Designing a Minibinder Against a NUDIX Hydrolase

How does a small protein hold on to a surface that is both greasy and charged? The site on this NUDIX hydrolase presents strands bearing aromatic and aliphatic side chains, with lysines and a glutamate nearby. A binder must cover the nonpolar patches while compensating any polar group that it takes away from water. All structures and outcomes here come from computational prediction, and none from laboratory measurement.

The target sequence is: MMKRVFSAGGVVYKFENGDLKILLISTKEGKAWALPKGLIEKGENSKETALREIKEETGIDGKIVDEIGETSYWFVMDGEKYFKTVKYFLVEYTGGEITPQWEINSAEWFSPDEAVEKITYKTDREILKKAIEKIYGQNIKS

The starting binder, 72 residues long, is: MTEEEIIQELANEPVTLDFLRDMLEMAEKNPDRLSFNEPPLDKYVDLYLALDKVPAEKIAAYLRRAIELKEQ

Predicted complex (target, then binder):
Amino acid sequence: MMKRVFSAGGVVYKFENGDLKILLISTKEGKAWALPKGLIEKGENSKETALREIKEETGIDGKIVDEIGETSYWFVMDGEKYFKTVKYFLVEYTGGEITPQWEINSAEWFSPDEAVEKITYKTDREILKKAIEKIYGQNIKS
Amino acid sequence: MTEEEIIQELANEPVTLDFLRDMLEMAEKNPDRLSFNEPPLDKYVDLYLALDKVPAEKIAAYLRRAIELKEQ
Repeated sequence: MMKRVFSAGGVVYKFENGDLKILLISTKEGKAWALPKGLIEKGENSKETALREIKEETGIDGKIVDEIGETSYWFVMDGEKYFKTVKYFLVEYTGGEITPQWEINSAEWFSPDEAVEKITYKTDREILKKAIEKIYGQNIKS
Repeated sequence: MTEEEIIQELANEPVTLDFLRDMLEMAEKNPDRLSFNEPPLDKYVDLYLALDKVPAEKIAAYLRRAIELKEQ
């Protein structure tokens, strides 16, 4: 019997001295770099979840500026089959200082090229590339 | 990790035949949708990172080989 899981997260960006920076988190004892995301809680919509999870995991505040897309995938855990869907938003940095919490080993700002190279999972990389295209297509200000 | 090392690690305890068969079913049904982002134990992180780099179309063959080794 398959269980369904719904999460939301985002690609958080800022411009620092005219340079585009992307926020990634590290997990799994620093072995993996990923986009911030988490489970949608009862009473939340996906946009609320994305902003809450980004704040909780990294300390960063942001605002939703676009929708990037979804990822969906199967995995097996504890004898159960899961189908997980993650909705990703493009999030503009508005404030806060990086303060990683819980399972998050660190969070860092990377250039777009560094972020694409550093990000661990294929599905996250696809989302990240779409985000970068959207940022450049929106008449980026410095 | 090499192909042979990945296959041997999949065949070793505590990975079970039931686990491998479940993964094989999903790999055969839709190989592009099977994810290794969710290792069930910390000790499998390196194995799952290696599996994530394997082309999706090859995953089923790795799983079948591991099942064969485990059934010996």

In the starting model, the binder's second helix lies against target Trp74, Val76 and Lys81. The following loop forms backbone hydrogen bonds with target Trp74, and the third helix reaches target Lys31, Tyr121 and Lys122. Each step makes one or more substitutions in the best binder so far, called the reference, and is judged against it.

What happens with Phe19→His/Met26→Val/Pro40→Ser? Phe19 rests on target Val76, Met26 on target Trp74, Val76 and Lys81, and Pro40 on target Met77. The combination is computed to be strongly unfavorable, and no reliable bound arrangement emerges. Weakening three nonpolar contacts at once is a plausible cause, though the blame cannot be divided.

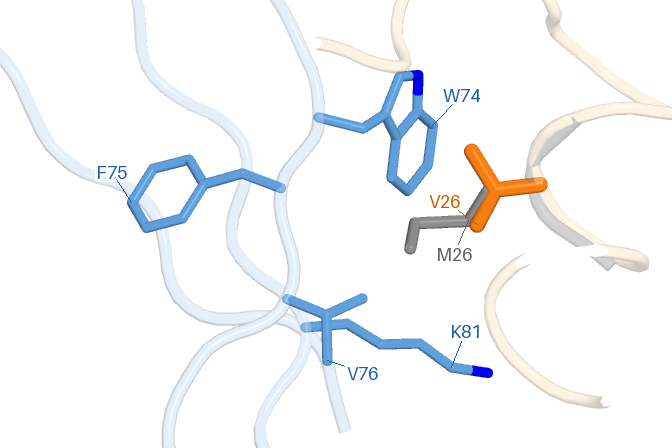
Met26→Val is laid onto the earlier pose near target Trp74, Val76 and Lys81, with the old side chain gray, the new one orange and target residues blue. Dashes in these pictures mark polar contacts in a single prediction; a bond that most other predictions lack is treated as absent in the text.

How about Leu49→Gln, in the third helix, where leucine leans on target Tyr121? This is computed to be unfavorable, and the binder's placement becomes uncertain. A polar amide is probably a poorer partner for the aromatic ring than a hydrocarbon is.

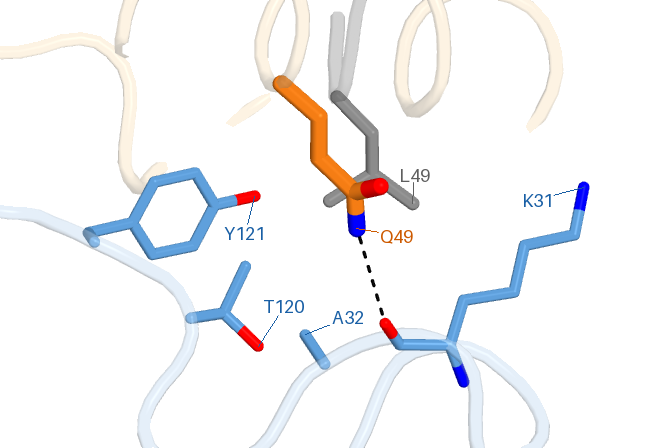
Leu49→Gln is shown with target Lys31, Thr120 and Tyr121.

What does Glu38→Asp do? This loop glutamate hydrogen bonds to target Tyr73, lies against Phe75 and forms a salt bridge with Lys84. The substitution is computed to be unfavorable, with no trustworthy pose to inspect. Since aspartate keeps the charge but is one carbon shorter, reach seems to matter.

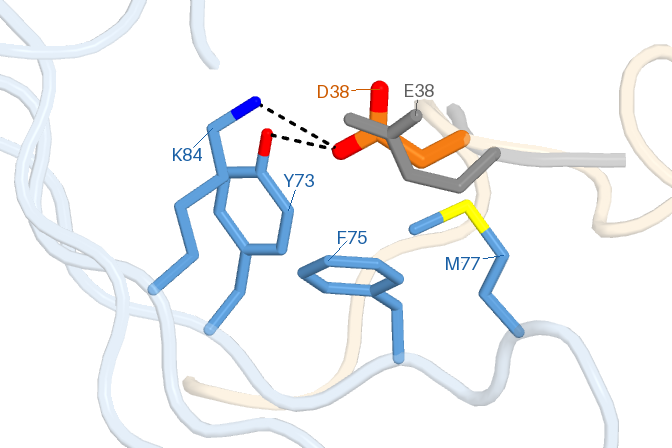
Glu38→Asp is shown among target Tyr73, Phe75 and Lys84.

What should we expect from Leu49→Ser, again at the contact with target Tyr121? Serine is computed to be unfavorable too, so the starting design remains the reference. The binder cannot be placed with confidence, but a small polar side chain would presumably leave the ring poorly covered.

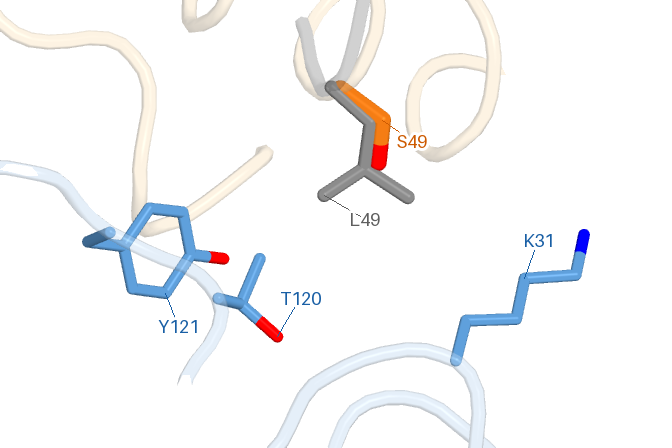
Leu49→Ser is laid onto the earlier pose beside target Lys31, Thr120 and Tyr121.

And Leu49→Ile, which sets an isomer of leucine against target Tyr121? This step is computed to be favorable and becomes the reference. Ile49 touches both Thr120 and Tyr121 of the target, while binder Asp52 gains a hydrogen bond to the backbone of target Lys122. Branching nearer the main chain appears to fit this target loop better while keeping the contact nonpolar.

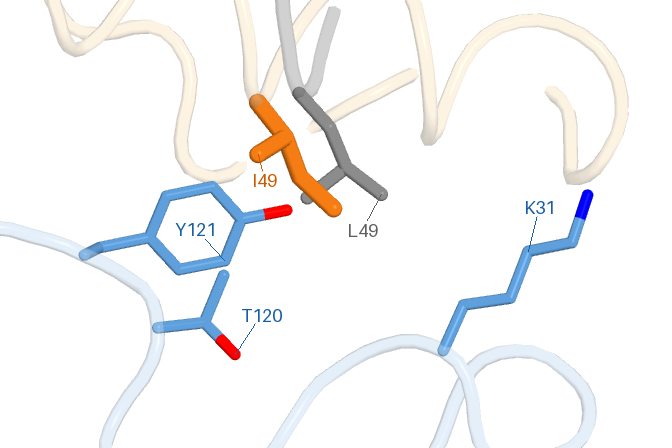
Leu49→Ile is shown with target Lys31, Thr120 and Tyr121.

How does Met26→Ile fare in the second helix, where methionine spans target Trp74, Val76 and Lys81? It is computed to be strongly favorable and is carried forward. Ile26 retains only the Trp74 and Lys81 contacts. Binder Asp22 gains contact with target Val76 but loses its salt bridge to Lys81, and binder Lys29 and Asn30 leave target Trp74. These contacts do not explain so large a gain, though a less flexible side chain may cost less to hold in place.

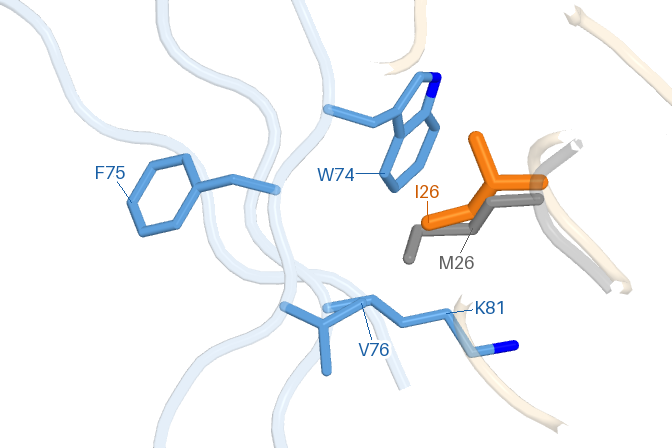
Met26→Ile is shown against target Trp74, Val76 and Lys81.

What follows from Asp42→Glu, given that this loop aspartate now forms a salt bridge with target Lys28? The change is computed to be about neutral, and the reference stands. Glu42 only grazes target Lys28 and Glu29, which suggests that the bridge contributes little.

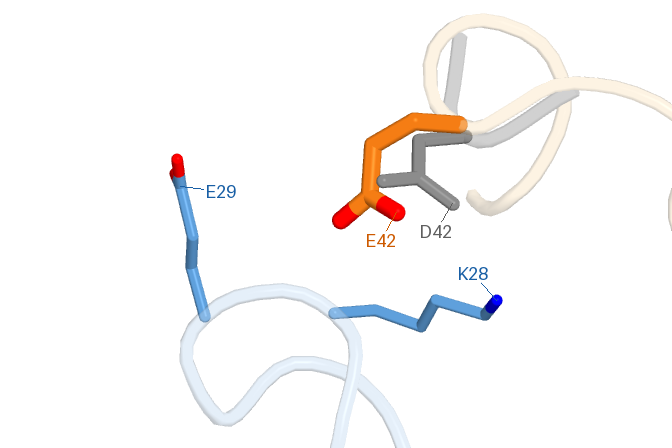
Asp42→Glu is shown near target Lys28 and Glu29.

What if that substitution has company, as Phe19→Tyr/Asn37→Ser/Asp42→Glu? Phe19 touches target Val76, Asn37 touches target Tyr73 and Tyr121 and hydrogen bonds to Thr123, and Asp42 pairs with target Lys28. Together they are computed to be favorable, and all three enter the reference. Tyr19 stays on Val76, Ser37 keeps only Tyr121, and Glu42 sits near the like charge of target Glu29. Binder Pro39 gains contact with target Lys28, while binder Glu38 loses its hydrogen bond to Tyr73 and binder Pro40 eases off target Met77. The contacts offer no clear explanation, and no single substitution can claim the credit.

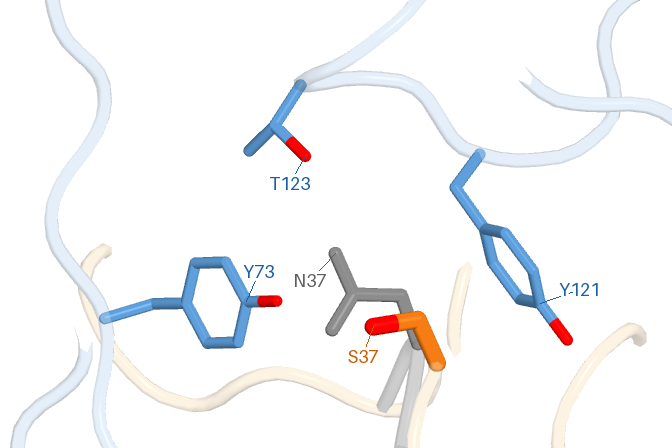
Asn37→Ser is shown with target Tyr73, Tyr121 and Thr123.

Where does Tyr19→Lys/Met23→Trp/Ser35→Val lead? Tyr19 and Met23 both cover target Val76, while Ser35 touches target Tyr73 and pairs its backbone with Trp74. This set is computed to be strongly unfavorable and yields no dependable pose. Charge or bulk beside Val76 could be responsible, as could a branched residue crowding the backbone pairing.

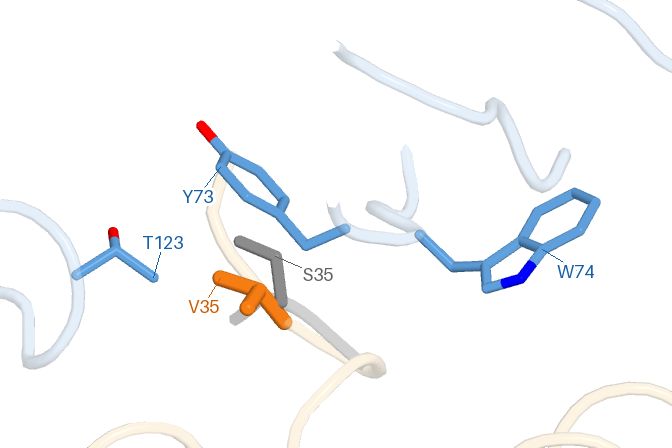
Ser35→Val is shown beside target Tyr73, Trp74 and Thr123.

What is the effect of Asp52→Asn? The aspartate lies against target Tyr121 and Lys122, making hydrogen bonds with the latter. Its amide counterpart is computed to be strongly unfavorable. Asn52 keeps only Tyr121, and among other shifts, binder Glu38 loses its salt bridge to target Lys84. As the two side chains are similar in size, the carboxylate itself probably secures this end of the interface.

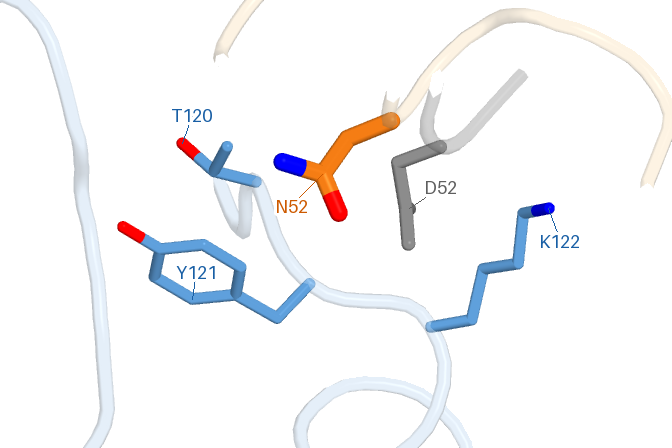
Asp52→Asn is shown with target Thr120, Tyr121 and Lys122.

What about Ile49→Leu, restoring the original residue where isoleucine meets target Thr120 and Tyr121? In this background the reversal is computed to be strongly unfavorable, and the docking becomes uncertain. That supports the inference that shape matters here as well as hydrophobicity.

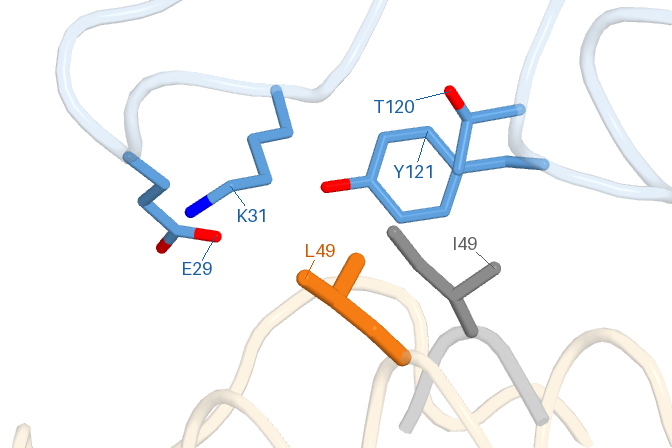
Ile49→Leu is shown near target Lys31, Thr120 and Tyr121.

How would you judge Glu42→Val, which removes a negative charge from beside target Glu29? It is computed to be unfavorable. Yet Val42 settles against Glu29, and binder Glu38 regains its hydrogen bond to target Tyr73, so the contacts do not account for the result. Perhaps this loop prefers a polar residue.

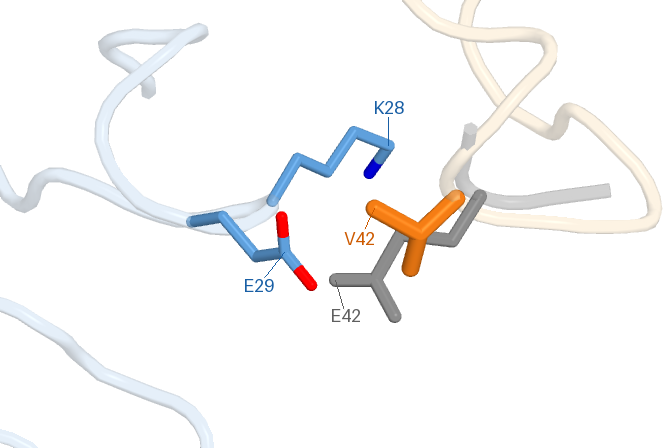
Glu42→Val is shown beside target Lys28 and Glu29.

What comes of Arg33→Trp? This loop arginine hydrogen bonds to the backbone of target Ser72 and pairs its own backbone with target Trp74. The step is computed to be strongly unfavorable. Binder Trp33 preserves the pairing but loses the Ser72 bond, suggesting that a rigid ring cannot stand in for arginine's long, flexible hydrogen bond donor.

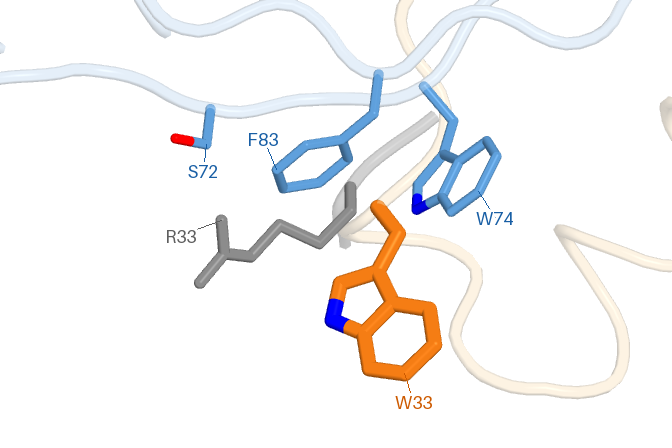
Arg33→Trp is shown with target Ser72, Trp74 and Phe83.

And Glu25→Val, where the second helix forms a salt bridge with target Lys81? Valine is computed to be strongly unfavorable. It scarcely reaches the lysine, so the lost charge pair is the likely cause, perhaps compounded by valine's weak preference for helices.

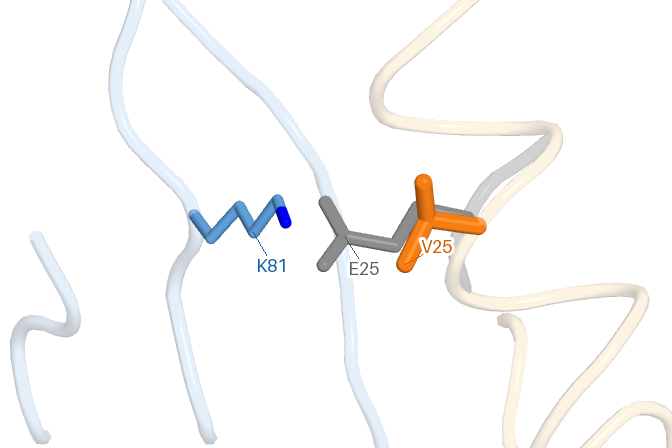
Glu25→Val is shown opposite target Lys81.

What would Ile26→Arg do at the contact with target Trp74 and Lys81? This substitution is computed to be strongly unfavorable, leaving no convincing model of the complex. Arginine would bring a positive charge near the lysine and probably forfeit isoleucine's compact fit.

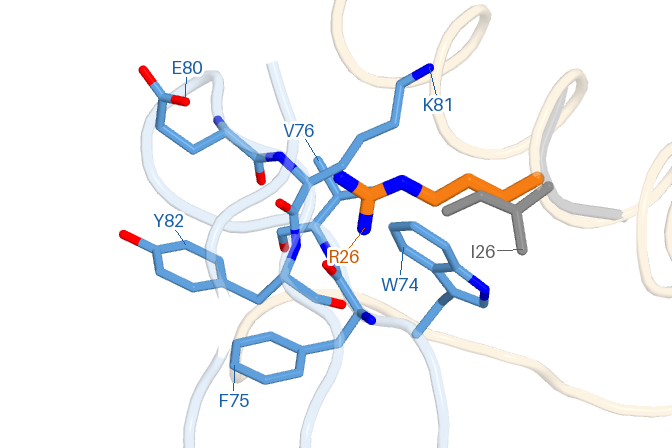
Ile26→Arg is laid onto the earlier pose near target Trp74, Val76 and Lys81.

How does the loop respond to Pro40→Met, when the proline now only brushes target Met77? The exchange is computed to be strongly unfavorable, and the bound position is unresolved. With so little direct contact at stake, proline's role may be to restrain the loop's shape.

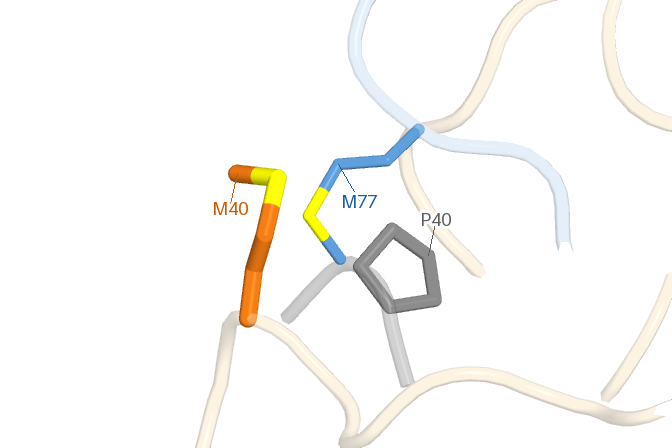
Pro40→Met is laid onto the earlier pose beside target Met77.

What of Leu34→Gly, at a loop residue that hardly meets target Trp74? Glycine is computed to be unfavorable. Its own contact stays marginal, but binder Arg33 loses its hydrogen bonds to target Ser72 and Trp74, and binder Met23 leaves target Val76. New contacts, including a hydrogen bond from binder Tyr19 to the Val76 backbone, apparently do not compensate for a looser loop.

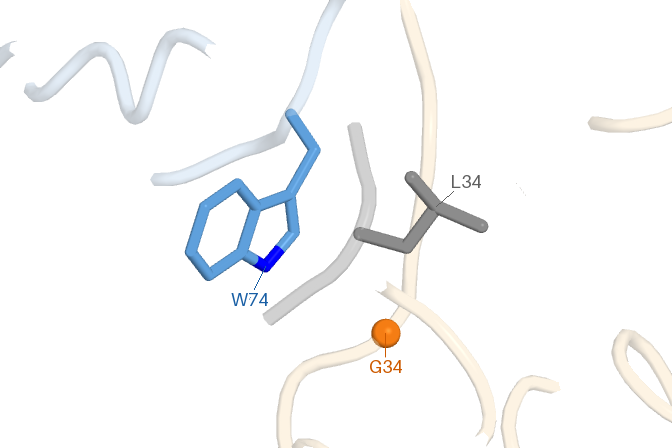
Leu34→Gly is shown near target Trp74, with the old binder laid onto the new pose.

Which way does Phe36→Ile go, given that this loop phenylalanine only skims target Tyr121? It is computed to be strongly unfavorable, with no reliable placement of the binder. The ring may support the loop from within the binder, a role that interface contacts would not reveal.

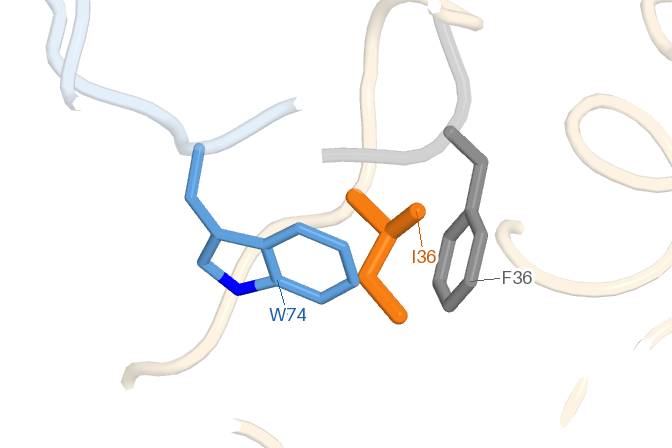
Phe36→Ile is shown with target Trp74.

What results from Glu25→Leu/Glu42→Lys/Ile49→Arg? Glu25 pairs with target Lys81, Glu42 lies near target Glu29, and Ile49 covers target Thr120 and Tyr121. The trio is computed to be strongly unfavorable, and its pose is uncertain. Any attraction between Lys42 and Glu29 is plausibly outweighed by losing a salt bridge and a nonpolar contact, although the effects cannot be separated.

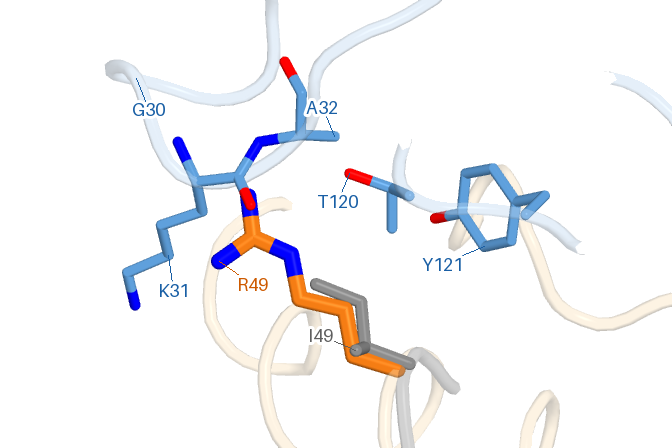
Ile49→Arg is laid onto the earlier pose near target Lys31, Thr120 and Tyr121.

The best design overall carries Phe19→Tyr/Met26→Ile/Asn37→Ser/Asp42→Glu/Leu49→Ile. Relative to the start it is computed to be strongly favorable, and its interface is predicted with confidence.

Its sequence is: MTEEEIIQELANEPVTLDYLRDMLEIAEKNPDRLSFSEPPLEKYVDLYIALDKVPAEKIAAYLRRAIELKEQ

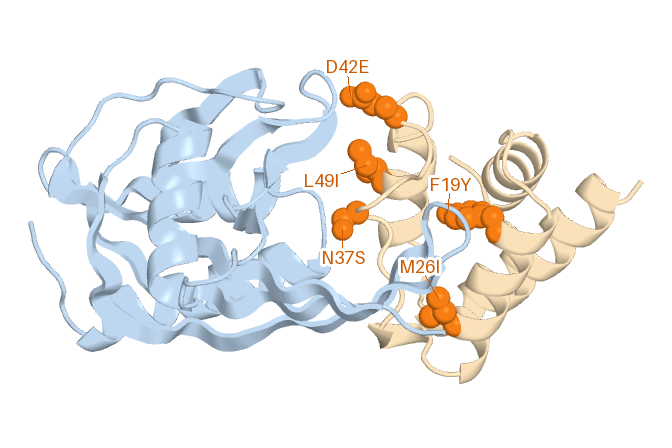
The whole final complex is shown with the target pale blue, the binder pale orange and side chains that differ from the start as orange spheres.

So what does this target want from a binder? The predictions favor compact, branched hydrocarbon at two binder positions: isoleucine at 26, against target Trp74 and Lys81, and isoleucine at 49, against target Thr120 and Tyr121. They also favor carboxylates facing the target's lysines, with binder Glu25 at Lys81, Glu38 at Lys84 and Asp52 at Lys122. Binder Tyr19 and Met23 cover target Val76, though Tyr19, like Ser37 and Glu42, is an improvement only as part of a group.

Between the helices, the predictions favor a binder loop that pairs with the backbone of target Trp74 through Arg33 and Ser35, and that keeps Leu34, Phe36 and Pro40, probably for their hold on its shape. They argue against polar residues or leucine at binder position 49, arginine at 26, tryptophan at 33, a shorter acid at 38, and removing the charge at 25, 42 or 52.